Side-chain replacements in a nanobody against a hydrogenase maturation factor

The target was a hydrogenase maturation factor from the Terrabacteria group, possibly a single domain of it: MCLGIPARIISERNDNDMAQVDILGVTRWVSLHMVPNAKVGDHVLVHAGFALEVISEEFARETLDLLREGGLIEDEAGELQAEPAS

The starting nanobody binder, numbered sequentially along its chain, was: QVQLQESGGGLVQAGGSLRLSCAASGRTFNTDLMGWFRQAPGKEREFVATIIRSTGITYYTDSVKGRFTISRDNAKNTVYLQMNSLKPDDTAVYYCAAMEPSDPYDSPDGLKMYWGQGTQVTVSS

The predicted pose of the binder on its target:
Amino acid sequence: MCLGIPARIISERNDNDMAQVDILGVTRWVSLHMVPNAKVGDHVLVHAGFALEVISEEFARETLDLLREGGLIEDEAGELQAEPAS
Amino acid sequence: QVQLQESGGGLVQAGGSLRLSCAASGRTFNTDLMGWFRQAPGKEREFVATIIRSTGITYYTDSVKGRFTISRDNAKNTVYLQMNSLKPDDTAVYYCAAMEPSDPYDSPDGLKMYWGQGTQVTVSS
Repeated sequence: MCLGIPARIISERNDNDMAQVDILGVTRWVSLHMVPNAKVGDHVLVHAGFALEVISEEFARETLDLLREGGLIEDEAGELQAEPAS
Repeated sequence: QVQLQESGGGLVQAGGSLRLSCAASGRTFNTDLMGWFRQAPGKEREFVATIIRSTGITYYTDSVKGRFTISRDNAKNTVYLQMNSLKPDDTAVYYCAAMEPSDPYDSPDGLKMYWGQGTQVTVSS
């Protein structure tokens, strides 16, 4: 369907190269094996539990907007609704 | 379980090309994401390229962009890595990987990666 779902890294990687991310307002474990230079606060595209690419915050926001408008995801309480007139 | 068999490695001069193949067999229904990693002597295994088999979308580490191309033949459960403009720094054992999606269980241990035995690529200067 698309490039993957944007997420933000919220924990340090553990010994198995796993880290927690905020994805669609939910915390999930994902693998960082494919993004060795990714750090807490970075945005990544996630597919099948793996982060595939570090992306800009702007690209992440645009991608989430497209996914929401296409009906592929639902609005998250607070975060997307808190985006003002942008 | 997934079994991966790599082929196509060898010795090549700098500037040359090689094509790696990885055939997957066994239970592959959870292997939508396949790719290549490599490990040079004294270094940790590093990501090279991946492909989403269902869509054909690809991702590459920066050092190989424009030189390497990953592709797939889903009828044969095979992925390929075309390596062009090879440099001595590309010398490594190349491993095929199949990345099983998360268990429905959200946990730091829930992901599995299946590895081939590796194929040596040596780029002489």

Every structure and every judgment of binding below came from computation, with no experimental measurement behind it.

Candidate 1, E100G/D103G/L111I, left the binder with stronger predicted binding than the start. All three replacements lay in CDR3. I111 covered the same patch as the leucine had, target M18, S31, G49 and F50, while position 100 only grazed the target and 103 made no lasting contact. The contacts hardly explained the gain, though shedding two negative charges may have suited this acidic target. This candidate became the reference, the best design so far, on which further replacements were made.

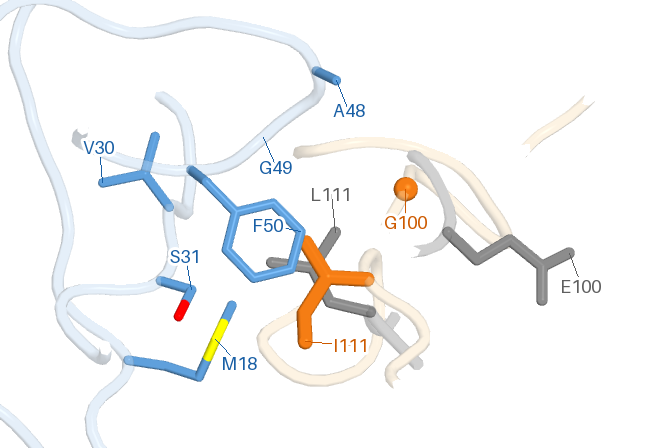
L111I and E100G near target M18, S31, G49 and F50, with old side chains gray, new ones orange and target residues blue. These views use one predicted model apiece and draw its polar contacts as dashes; the description keeps to bonds found in a majority of the models.

It seemed that candidate 2, T50Y/Y59R/G100D/P108L, was very unfavorable to predicted binding. In the reference, T50 and Y59 of CDR2 had rested against target M34 and target L52 and E53, respectively, and P108 of CDR3 against target W29. No reliable complex was modelled, so crowding by Y50 or loss of the ring at 59 could only be suspected.

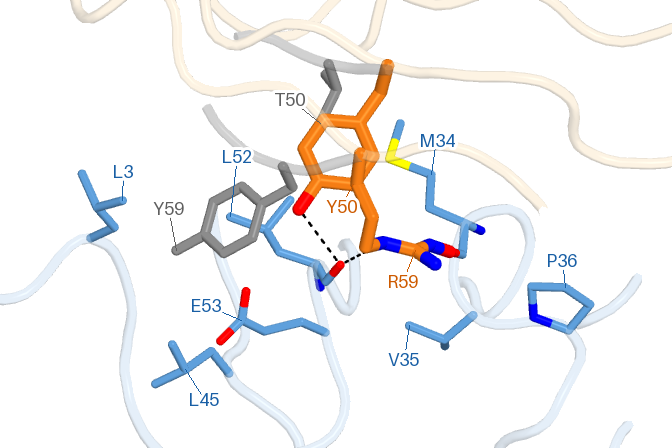
Y59R and T50Y near target M34, L52 and E53.

Candidate 3, L33R/Y59R/I111V, made predicted binding much weaker, and again the binder could not be placed with confidence. L33 of CDR1 had sat against target H47, F50 and L52, a largely nonpolar surface where a charge would probably be costly to bury. Y59 was also lost and I111 shortened, so the cause remained open.

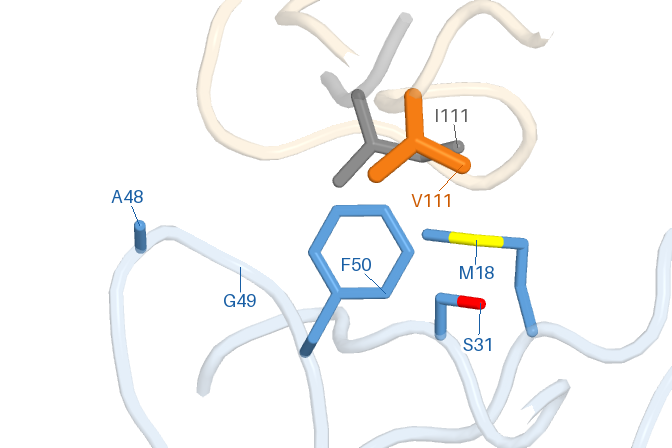
I111V near target M18, S31, G49 and F50.

Candidate 4, F29S/P101S/M113I, left the binder stronger by prediction and became the reference. Position 29 of CDR1 had no stable contact either way. In CDR3, S101 only brushed target A48 and G49, where proline had pressed on A48, and I113 took over the methionine's contacts with target H33 and F50. I111 now also reached target W29. The loop may have settled into a better fit, but no single replacement could be credited.

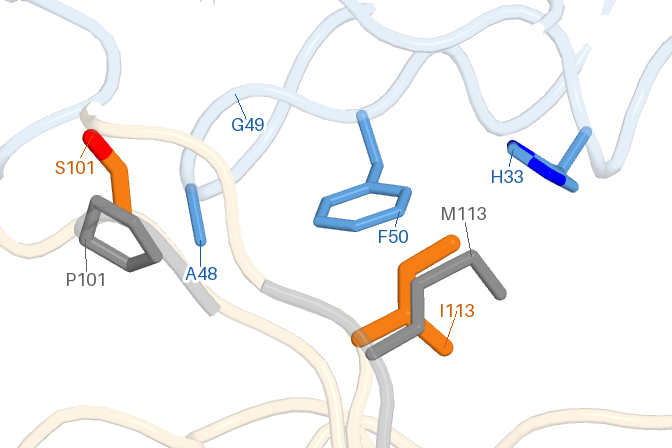
M113I and P101S near target H33, A48, G49 and F50.

It seemed that candidate 5, D32E/T50K/I57F, was strongly unfavorable to modelled binding, and no dependable pose emerged. D32 of CDR1 had hydrogen-bonded to target H47, while I57 of CDR2 had no persistent contact. One plausible cause was T50K, which put a long, charged side chain where a small one had met the hydrophobic target M34.

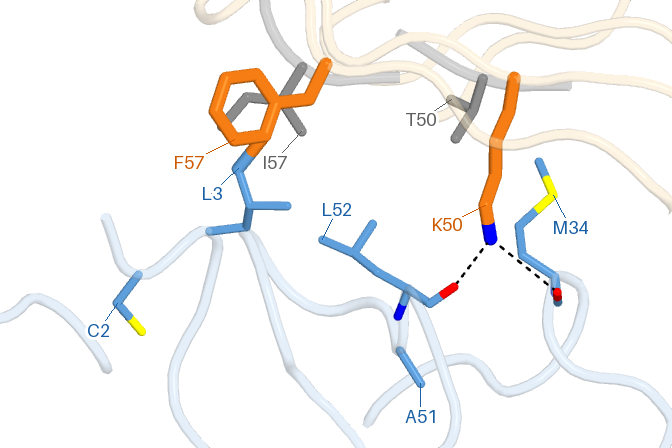
T50K and I57F near target L3, M34 and L52.

Candidate 6, D32E/I52L/S101L, made predicted binding little different, and the reference stayed. E32 kept the hydrogen bond to target H47 and lay against H47 and A48, and L101 also met target A48. In CDR2, the new leucine at 52 retained target H47 but lost target L52. Nearby, L33 traded target H47 and L52 for M34, which gained the binder's Y59 and lost its M99. Gains and losses apparently balanced.

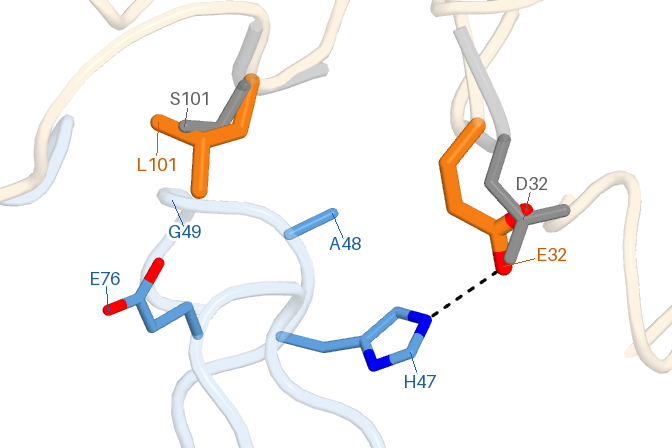
S101L and D32E near target H47, A48 and G49.

Candidate 7, G100E/S101P/I111G, left the binder with weaker predicted binding. The first two replacements restored starting residues, with P101 back against target A48. I111 had spanned target M18, W29, V30, G49 and F50, whereas glycine, having no side chain, held none of them. The binder shifted, picking up contacts elsewhere but losing the hydrogen bond from D32 to target H47. Emptying that hydrophobic patch was the likeliest cost.

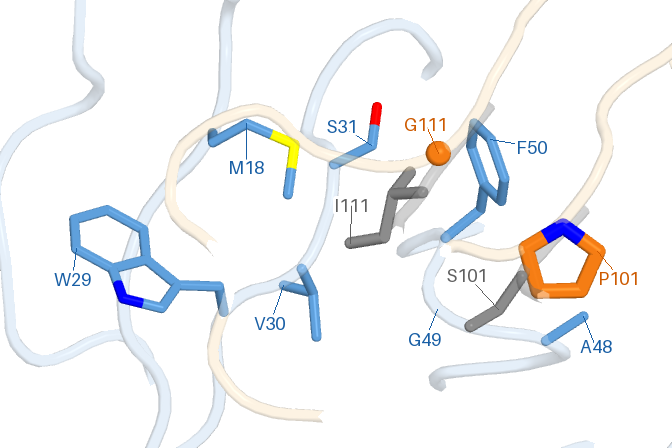
I111G and S101P near target M18, W29, V30, A48 and F50.

It seemed that candidate 8, Y59F/P108M/I111L, when set against the reference, was very unfavorable to predicted binding. F59 still met target L52 and E53, and M108 added target M18 to W29, but L111 lost target W29 and F50. These modest changes did not fully explain so large a drop. The tyrosine's hydroxyl or the proline's stiffening of CDR3 may have mattered in ways the contacts did not show.

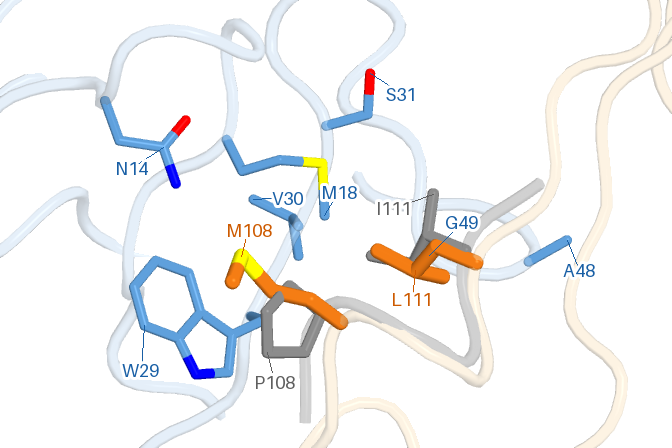
I111L and P108M near target M18, W29, V30 and G49.

Candidate 9, T55Y/I111L/K112D, made predicted binding weaker. Y55 in CDR2 gained a contact with target L3, and position 112 in CDR3 only skimmed target F50 with either charge. L111 kept target G49 and F50 but lost M18, W29 and V30. The D32 hydrogen bond and the contact of Y105 with target R28 also vanished. Leucine had now twice covered less than isoleucine, suggesting that the position of the branch mattered in this loop.

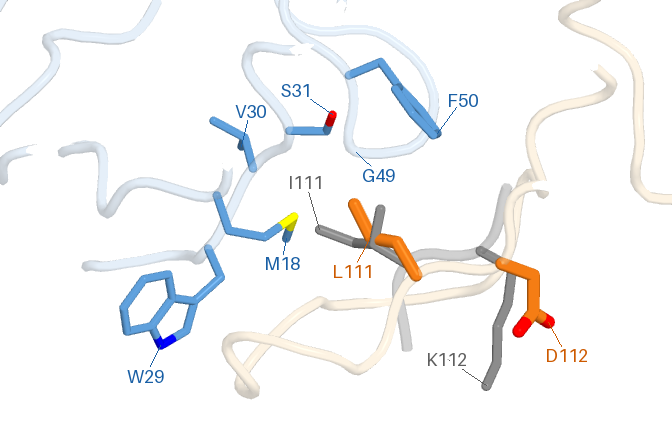
I111L and K112D near target M18, W29, V30, G49 and F50.

Candidate 10, M99L/G100E/I111Q, left the binder far weaker by prediction. M99 of CDR3 had bridged target M34 and F50, but the shorter leucine reached only F50. The polar Q111 kept only target M18 and F50, and E100 stayed peripheral. New backbone hydrogen bonds formed to target N14 and N16, while D32 lost its bond to target H47. The new bonds apparently could not compensate for thinner nonpolar packing.

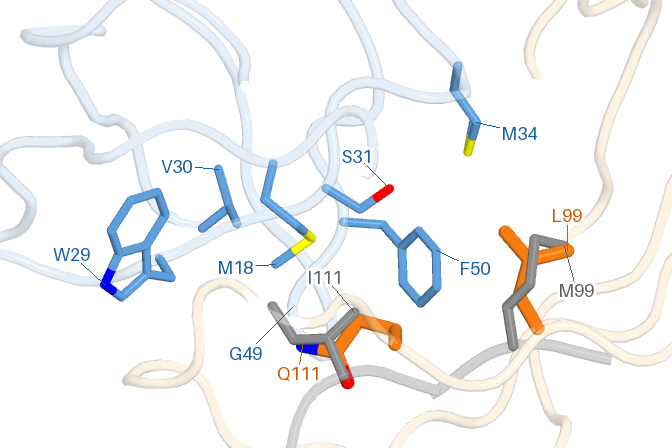
I111Q and M99L near target M18, W29, M34 and F50.

It seemed that candidate 11, L33N/I52K/P108T/I113V, was highly unfavorable to computed binding, with no trustworthy pose. L33 and I52 had both lain against target H47 and L52, so an amide and a charge probably disrupted one shared patch. The replacements also removed the proline beside target W29 and shortened the side chain at target H33 and F50.

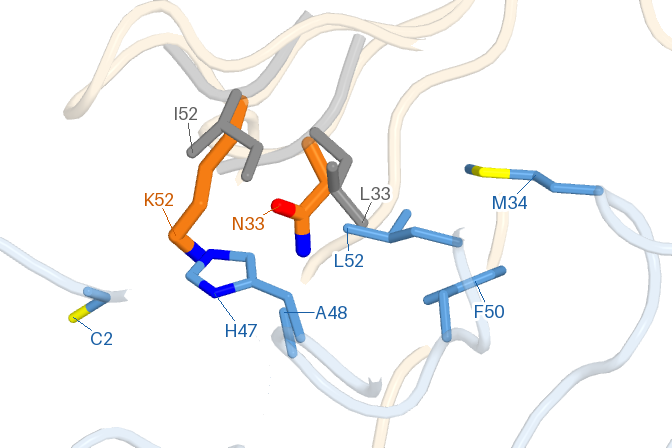
L33N and I52K, laid onto the reference pose, near target H47, F50 and L52.

Candidate 12, G100F/Y105W/I111H, made no clear difference to predicted binding and was not kept. In CDR3, Y105 had touched target R28 and A77. The larger W105 met target R28, V46, A48 and G49 and formed a backbone-to-backbone hydrogen bond with W29. H111 covered most of the isoleucine's patch and hydrogen-bonded to the backbone of target W29 and G49, while F100 stayed marginal. A polar ring thus seemed tolerable at 111 when it both filled the space and found partners, at least alongside W105.

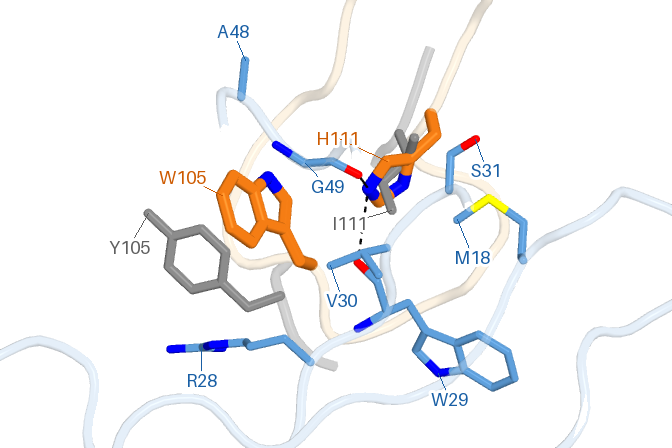
Y105W and I111H near target M18, R28, W29, A48 and G49.

Candidate 13, L33P/S107P/I113V, left the binder with much weaker predicted binding and no convincing placement. Proline at 33 removed the leucine's reach toward target H47, F50 and L52 and may have distorted CDR1. S107 of CDR3 had only grazed target W29, but a proline there could also have bent its loop, and V113 offered target H33 and F50 less surface.

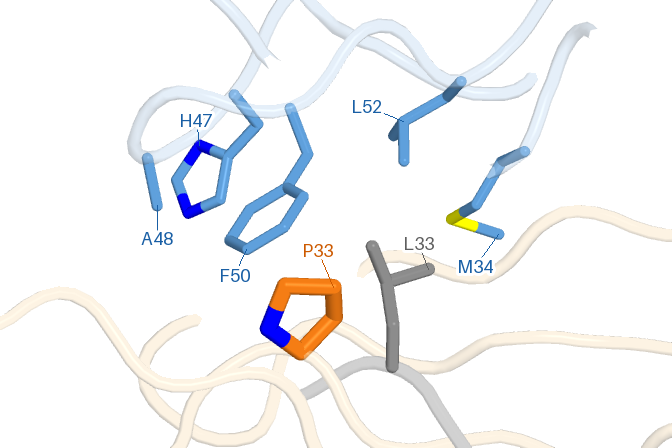
L33P near target H47, F50 and L52.

It seemed that candidate 14, D32E/Y59E/I113P, was very unfavorable to predicted binding, and its pose was unresolved. D32E had been tolerated in candidate 6, which pointed to the other two replacements. Y59E swapped an aromatic ring for a negative charge beside target E53, and I113P put a backbone constraint where isoleucine had met target H33 and F50.

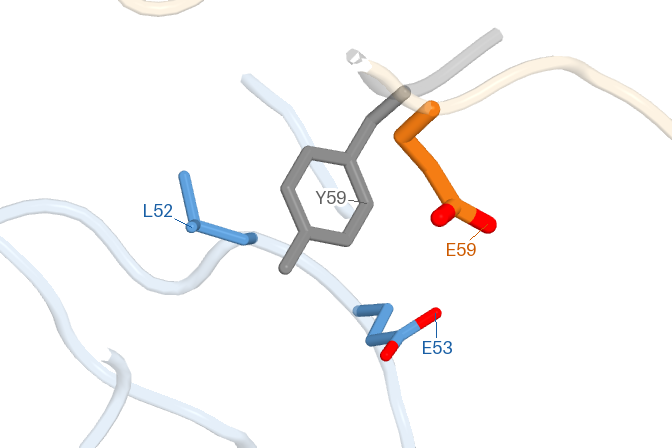
Y59E near target L52 and E53.

Candidate 15, T31V/D32H/S102D/P104Y, made predicted binding stronger and became the reference. Position 31 in CDR1 and positions 102 and 104 in CDR3 had no lasting target contact before or after. H32 gave up the hydrogen bond to target H47 and rested against A48, while L33 lost target L52. The contacts did not explain the improvement, which may have come from loop shape, but the hydrogen bond was evidently dispensable.

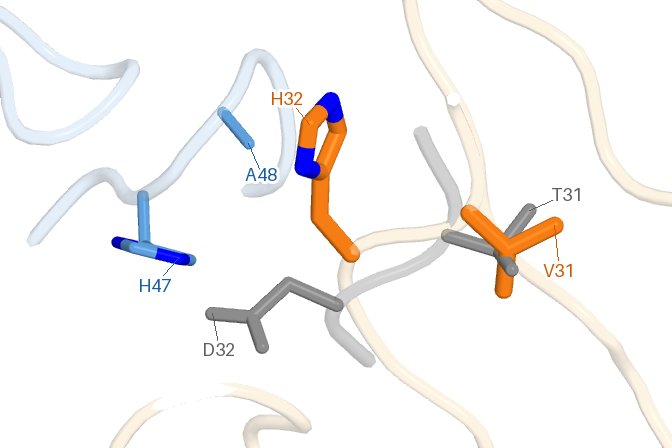
D32H and T31V near target H47 and A48.

Candidate 16, H32L/L33W/P108W/I111S, left the binder far weaker by prediction, without a credible pose. H32 had met target A48, L33 target H47 and F50, and P108 target M18 and W29. Two bulky tryptophans may have overfilled the latter sites, while serine was probably too small for the patch that I111 had covered.

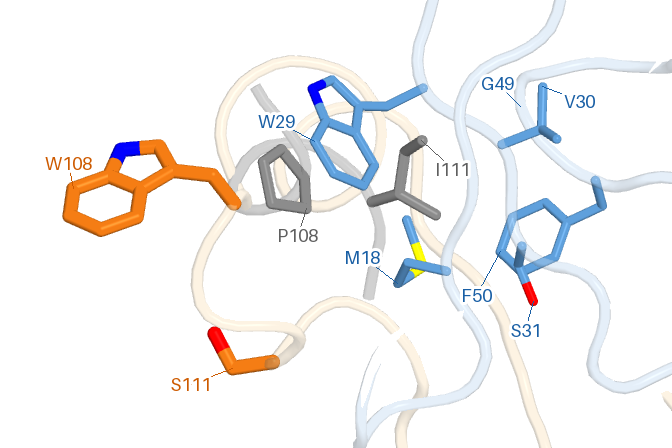
I111S and P108W, laid onto the reference pose, near target M18, W29, V30 and F50.

It seemed that candidate 17, I57F/G100D/S107T, was inconsequential for predicted binding, so the reference stood. F57 met target L3 as isoleucine had, D100 and T107 only brushed target F50 and W29, respectively, and I111 lost target V30. These positions appeared permissive. The result also made G100D and I57F less likely causes of the drops in candidates 2 and 5.

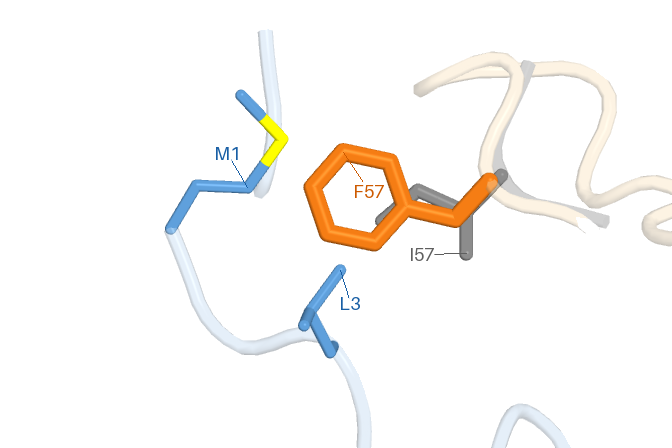
I57F near target M1 and L3.

Candidate 18, T50V/Y59E/Y105F/P108I, made predicted binding much weaker. V50 still touched target M34, and I108 target M18 and W29. F105 kept the tyrosine's contacts with target R28, A48 and G49 and its backbone hydrogen bond to W29, adding E76. The clearest change was at E59, which left target L52 for L3 and sat close to the like charge of E53. Repulsion and lost ring packing were the likely costs, though losing the proline may have contributed.

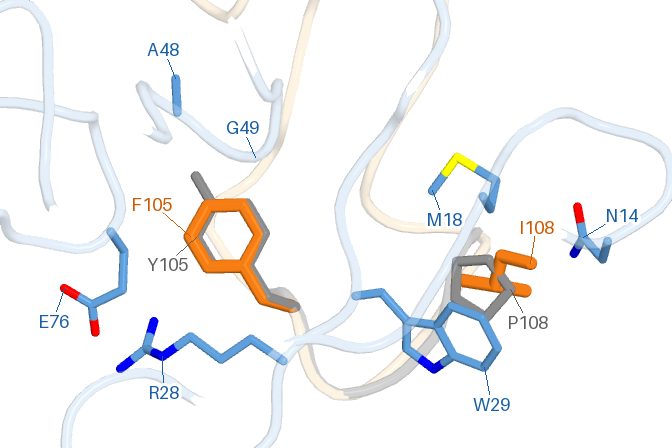
Y105F and P108I near target M18, R28, W29, A48 and E76.

The best design overall was candidate 15, which also carried the replacements of candidates 1 and 4. It had a confidently modelled interface and far stronger predicted binding than the start: QVQLQESGGGLVQAGGSLRLSCAASGRTSNVHLMGWFRQAPGKEREFVATIIRSTGITYYTDSVKGRFTISRDNAKNTVYLQMNSLKPDDTAVYYCAAMGSDGYYDSPDGIKIYWGQGTQVTVSS

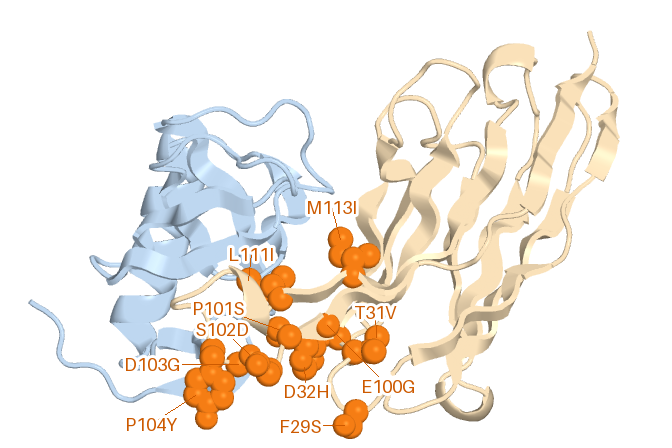
The whole final complex, with the target pale blue, the binder pale orange and side chains that differ from the start as orange spheres.

The predictions favored a binder that covered this target with closely fitted, mostly nonpolar side chains. Target F50 was central, met by the binder's L33, M99, I111 and I113. Isoleucine at 111 also spanned target M18, W29, V30 and G49. Histidine was tolerated there in one combination, while candidates with small residues or glutamine fared worse, as did those returning to leucine. Y105 and P108 completed that side, with a ring against target R28 and backbone hydrogen bonds from Y105 to target W29 and from S101 to target A48. On the other side, T50, M99 and framework F47 surrounded target M34, I113 and framework F37 met target H33, I52 met target H47, and Y59 lay across target L52 and E53.

The predictions also favored keeping leucine at 33, the small threonine at 50, tyrosine at 59 and proline at 108. Every candidate that altered one of these fell sharply, although none altered it alone. Positions 32, 57, 100 and 101 accepted more varied chemistry. The changes to avoid, by inference, were charges against the nonpolar patches, an acid beside target E53, new prolines at 33 or 113, and side chains too large or too small for the spaces around target M34, W29 and F50.